Side-chain substitutions in a minibinder against an SCP2 domain-containing protein

The target was an SCP2 domain-containing protein from Pseudomonadota.

Target sequence: MNSSEVMTRLPDLVNQDTALVRRGRWLSNVFLVEAGTTQFLVHVDKGRLLNVEHGPFVMPSWSFAIRASESVWQRFWQPLPAPGDNDIFALRKTGEMSVEGNLQPFMANLIYIKQVLAMPRALMER

Starting binder sequence: SKIKALLRFMESRLPDLNPLDREYYKAFIEIIEFYTDEGYSDDEIIAKVIKVLKQISREYPGVDLDELLEFAESL

All structures here were computed rather than measured, so every effect on binding should be read as a prediction.

The first design carried Y35F, in the binder's second helix, and scored far below the start. The tyrosine had rested against target M107, and with phenylalanine there the binder could not be placed reliably. Only a hydroxyl had been removed, which suggested that this group mattered, although it had made no evident hydrogen bond to the target.

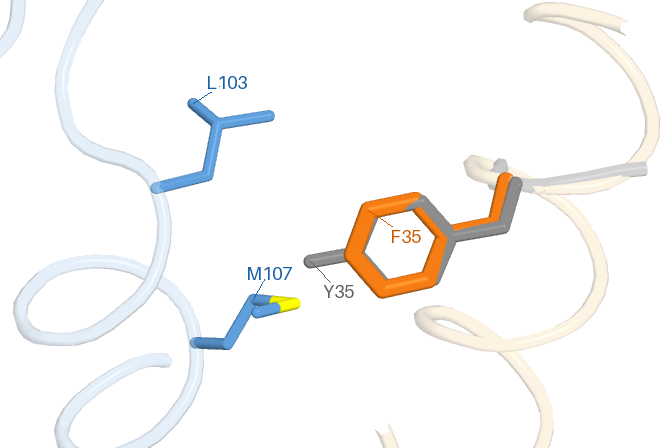
Y35F beside target L103 and M107, with the old side chain in gray, the new one in orange and target residues in blue. Each close-up shows one of several predicted models, with close polar atoms joined by dashes; only those that persist from model to model count as bonds in the text.

E23L, Y24M and E30M, made together in helix 2 of the starting design, ranked far lower. Binder E23 and E30 had formed salt bridges with target R23 and K114, respectively, while E23 and Y24 lay against target I111 and E30 against target F89. The new complex was too uncertain to interpret. Trading both charge pairs for hydrophobic side chains was a plausible cost, but no single substitution could be blamed.

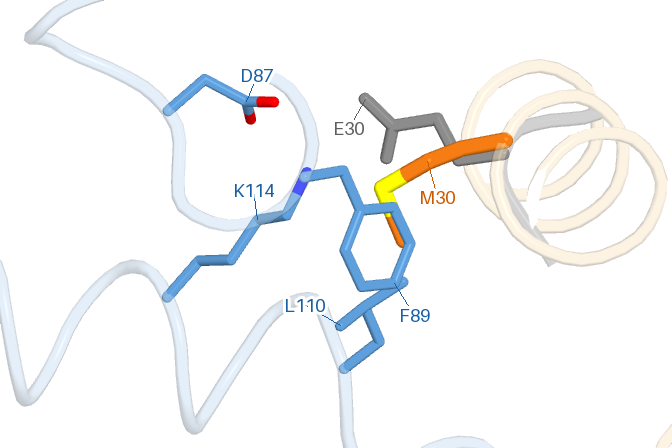
E30M with target D87, F89, L110 and K114, the variant overlaid on the earlier design's pose.

Q55E, in helix 3, underperformed the start in silico. Like the glutamine, the glutamate hydrogen-bonded to target Q104 and touched A108, and it also leaned on Q104. Binder Y60 meanwhile left target R25 and gained a hydrogen bond to N109. A charge may have been unwelcome beside these neutral target residues, but the contacts gave no clear explanation.

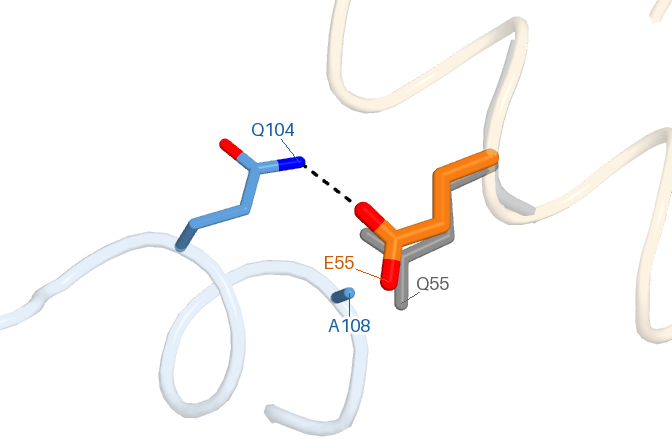
Q55E with target Q104 and A108.

With Y35I, K51N and I56Y, the binder was much less likely to bind than the start, by the model. The original residues had met target M107, Q104 and A108, respectively, and the variant had no dependable docking arrangement. Tyrosine may have been too bulky opposite A108, or the loss of Y35 may have been enough alone.

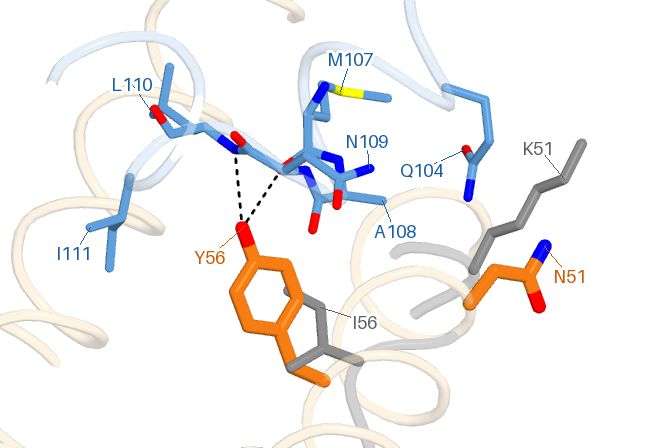
I56Y and K51N with target Q104 and M107 through I111.

Q55W, E59L and Y60D, spanning the end of helix 3 and the following loop, scored below the start. Binder W55 stayed against target A108 but lacked the hydrogen bond to Q104, while binder L59 preserved both the packing and the backbone hydrogen bond with target W26. Binder Y60 had hydrogen-bonded to the backbone of target R23 and lain across R25 and W26; the aspartate formed a salt bridge with R25 instead. Binder I56 also lost touch with target A108. The new charge pair apparently did not cover these losses.

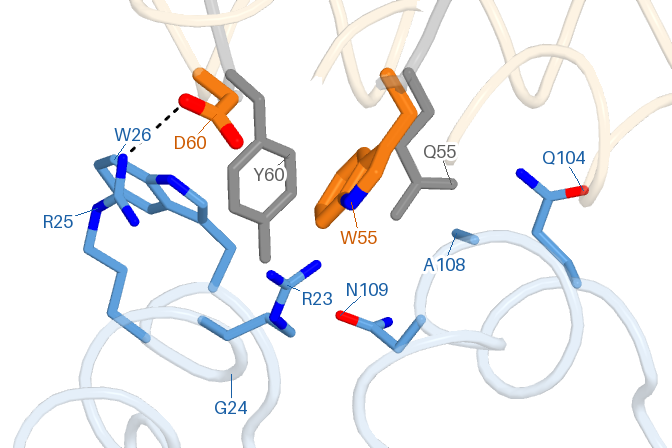
Y60D and Q55W with target R23 through W26, Q104, A108 and N109.

The combination of E30F, D37Y and E59I was predicted to impair binding severely relative to the start. It replaced acidic binder residues with large uncharged ones: E30 had paired with target K114, D37 had grazed target R92 and K93, and E59 had sat against target W26. No trustworthy pose emerged, so a poor match to this basic surface remained only a possibility.

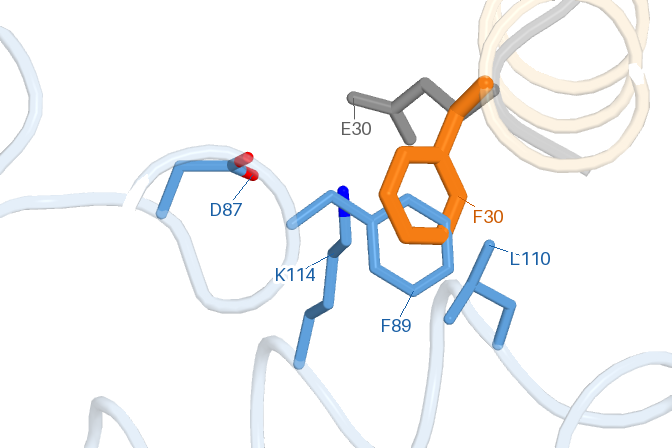
E30F with target D87, F89, L110 and K114, the variant superimposed on the earlier design's pose.

E30R, D37E and E59Q, at the same positions, ranked far lower than the start. Binder E30 had been close to the like charge of target D87, and arginine turned that into a salt bridge while staying on F89, but gave up the pairing with K114. Binder E37 paired with target R92, and binder Q59 kept the contacts with target W26. Elsewhere, binder E23 lost its bridge to target R23, and binder A27 and Y60 came away from target I111 and R25. Relieving a repulsion may have cost more than it returned, though the design did not isolate E30R.

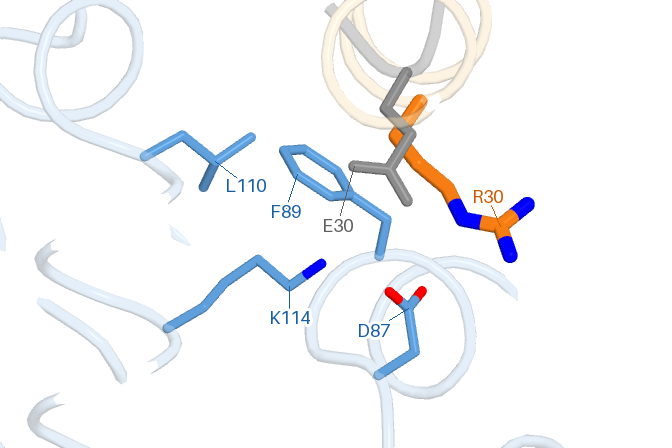
E30R with target D87, F89, L110 and K114.

V52I, in helix 3, scored about level with the start, which remained the best design so far. Valine had contacted target M107 and A108; isoleucine contacted Q104 and M107, and the binder shifted. Its E23 switched from target R23 to K114, its L20 replaced A27 against target I111, its Y24 reached target L110, and its E30 moved away from target D87. The gains and losses seemed to cancel.

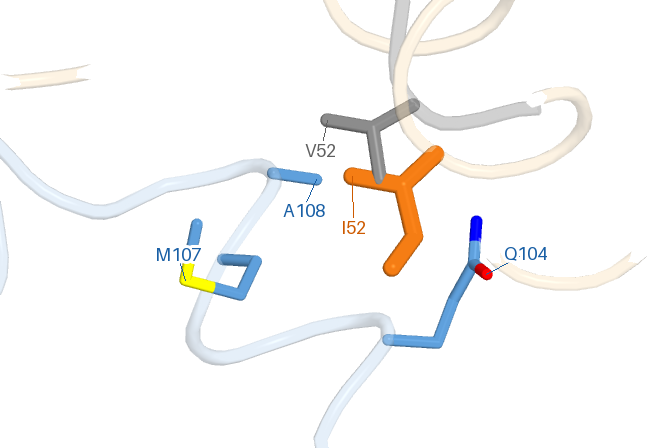
V52I with target Q104, M107 and A108.

A design with L20E, F34A and E59M underperformed the start in silico. Binder F34 had nestled among target F89, R92, V99, L103 and M107, whereas alanine only brushed R92. Binder E20, at a position previously without a steady partner, paired with target R23 and touched I111. Binder M59 kept the interactions with target W26 and added A108. The pose moved much as it had with V52I. Removing the ring from its largely hydrophobic site was a likely cost, though confounded with the other substitutions.

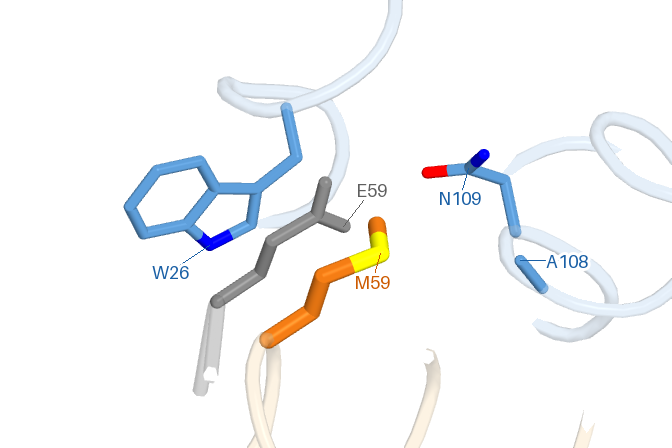
E59M with target W26, A108 and N109.

Y60H, in the loop after helix 3, outperformed the start in silico and became the best design so far. The tyrosine's hydrogen bond to the backbone of target R23 and its packing against R25 and W26 gave way to only glancing contact with those residues. The contacts therefore did not explain the gain, though they suggested that the tyrosine's interactions were dispensable.

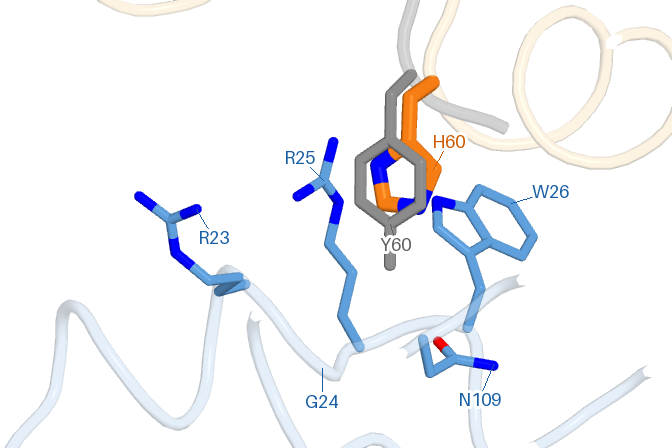
Y60H with target R23, G24, R25, W26 and N109.

Adding E38Q, Q55L and E59L to the Y60H design was predicted to impair binding greatly. Binder E38 had formed a salt bridge with target R92, which glutamine could not reproduce, and a leucine side chain could not replace the hydrogen bond from binder Q55 to target Q104. Binder E59 had lain against target W26. The lost polar interactions may have mattered, but the binder's placement was too doubtful to say.

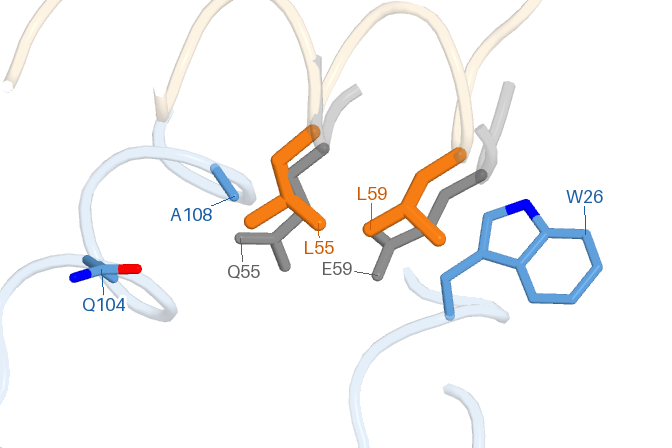
E59L and Q55L with target W26, Q104 and A108.

I31F, in the middle of helix 2, scored far below the Y60H design. Isoleucine had fitted against target M107 and L110; phenylalanine met L103 and M107, and the binder was displaced. Its E23 again exchanged target R23 for K114, and its L20 took over from A27 at target I111. A similar shift had been neutral with V52I, so the likelier problem was the ring's fit in a space suited to a smaller, branched side chain.

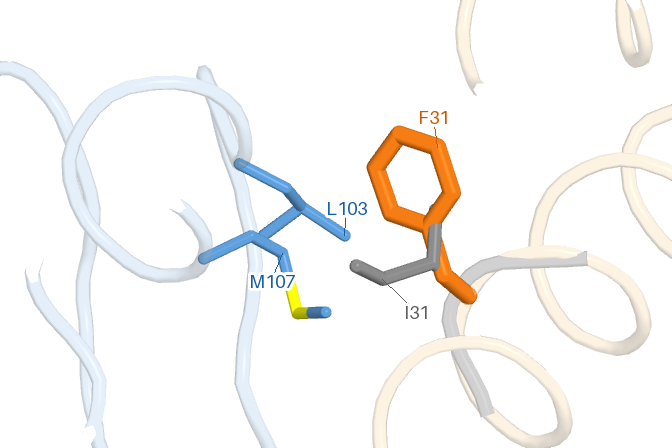
I31F with target L103 and M107, the old binder overlaid on the new pose.

F34D ranked lower than the Y60H design. The phenylalanine had been surrounded there by target F89, R92, L103 and M107. Aspartate offered only a salt bridge to R92, and the binder slid in the same manner as with I31F. This single substitution supported the inference from the design containing F34A, that the site favored a large nonpolar side chain, for which a charge pair was no replacement.

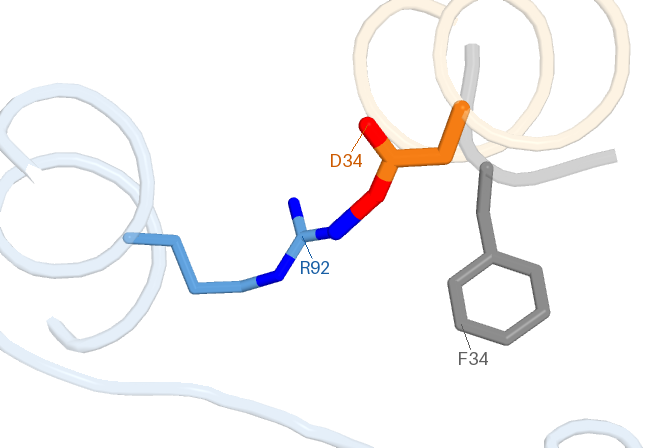
F34D with target R92, the old binder superimposed on the new pose.

D37E, near the end of helix 2, left the binder far less likely to bind than the Y60H design, by the model. In that design, binder D37 had formed salt bridges with target R92 and K93. Glutamate kept the bridge to R92 but merely rested against K93, and binder E59 gained a backbone hydrogen bond to target R25. The extra methylene may have misplaced the carboxylate, though the contact change was modest for so large a drop. It also meant that D37E could have contributed to the earlier result with E30R.

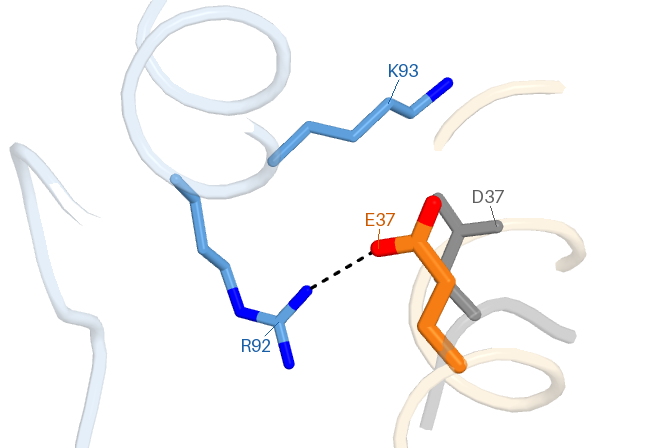
D37E with target R92 and K93.

Y35F, this time made in the Y60H design, scored far below its parent. Here the complex could be interpreted, and phenylalanine lay against target M107 just as tyrosine had. The contacts offered no explanation, but a large penalty in both backgrounds suggested that the hydroxyl contributed something beyond the ring's packing.

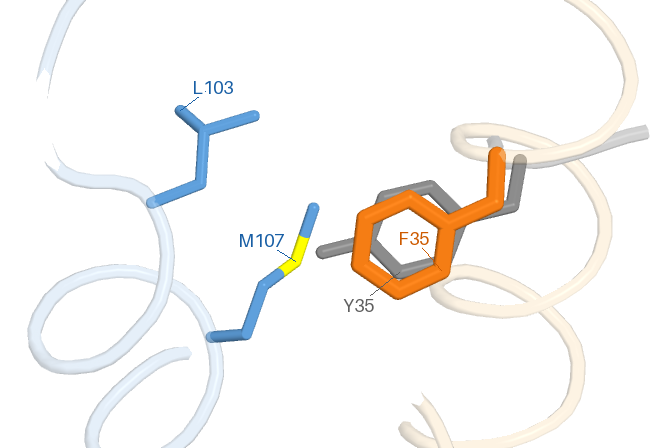
Y35F with target L103 and M107.

G62E, in the loop after helix 3, was predicted to improve binding over the Y60H design. Glycine had made no consistent contact with the target, whereas glutamate reached target R25 and formed a salt bridge. The gain plausibly came from giving a partner to an arginine that binder H60 only skimmed, without sacrificing another contact. The best design so far now carried Y60H and G62E.

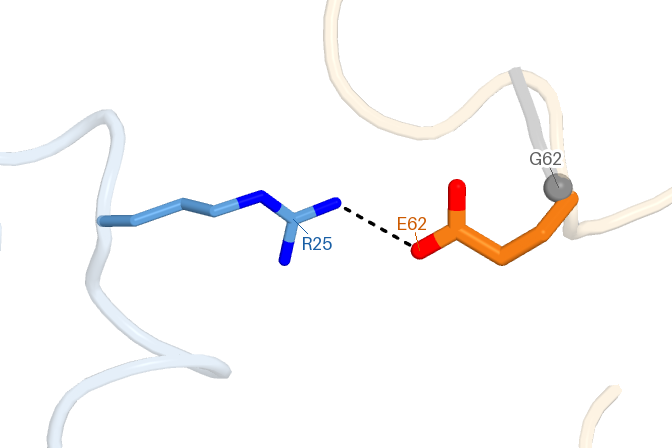
G62E with target R25.

E11R, I32V and I45V, one in each binder helix, together outperformed the Y60H and G62E design in silico and were kept. None of these positions had a steady target contact before or after. The one change at the interface was that binder Y35 now reached target L103 as well as M107. The smaller valines may have let the helices settle differently, or the charge reversal may have helped the binder itself, but their effects could not be separated.

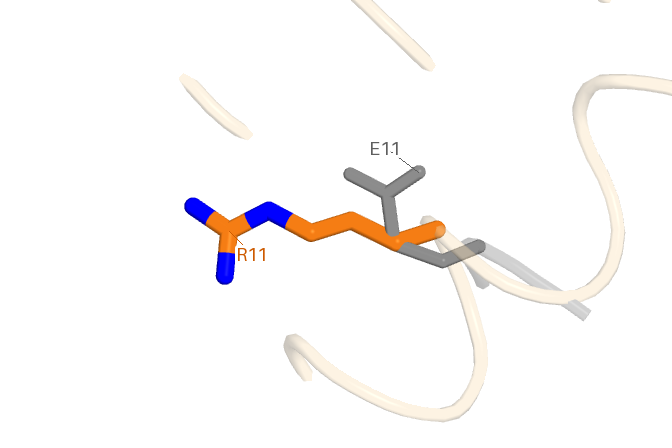
E11R, with no target residue near enough to be drawn.

The best design overall carried E11R, I32V, I45V, Y60H and G62E. It ranked far higher than the start, and its interface was predicted with confidence.

Final binder sequence: SKIKALLRFMRSRLPDLNPLDREYYKAFIEIVEFYTDEGYSDDEVIAKVIKVLKQISREHPEVDLDELLEFAESL

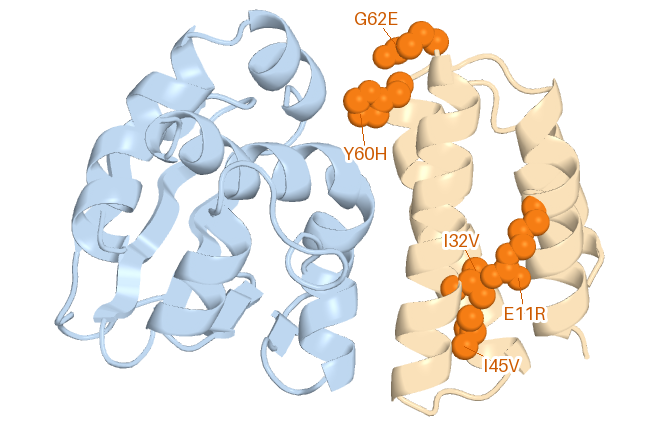
The whole final complex, with the target in pale blue, the binder in pale orange and side chains that differ from the start as orange spheres.

Taken together, the predictions favored a hydrophobic center built from binder helices 2 and 3. That meant a large nonpolar F34 among target F89, V99, L103 and M107, a branched I31 against target M107 and L110, and Y35, hydroxyl included, against target L103 and M107. Binder Y24 and A27 covered target I111, while binder V52 and I56 covered target A108, with isoleucine tolerated at position 52. A neutral Q55 was preferred opposite target Q104.

Around that center, the predictions favored acidic binder residues facing the target's basic ones: E23 with R23, E30 with K114, E38 with R92 and E62 with R25, though only the last was tested alone. Binder E59 lay against target W26, histidine was preferred to tyrosine at binder position 60, and aspartate to glutamate at 37. The changes to avoid, by the model, were an aromatic ring at binder position 31, a small or charged residue at 34, loss of the tyrosine at 35, an acid at 55, and combinations that stripped acidic residues from the rim. A new salt bridge was favored when it added to the existing interface, but designs that gained one while giving up other contacts ranked lower.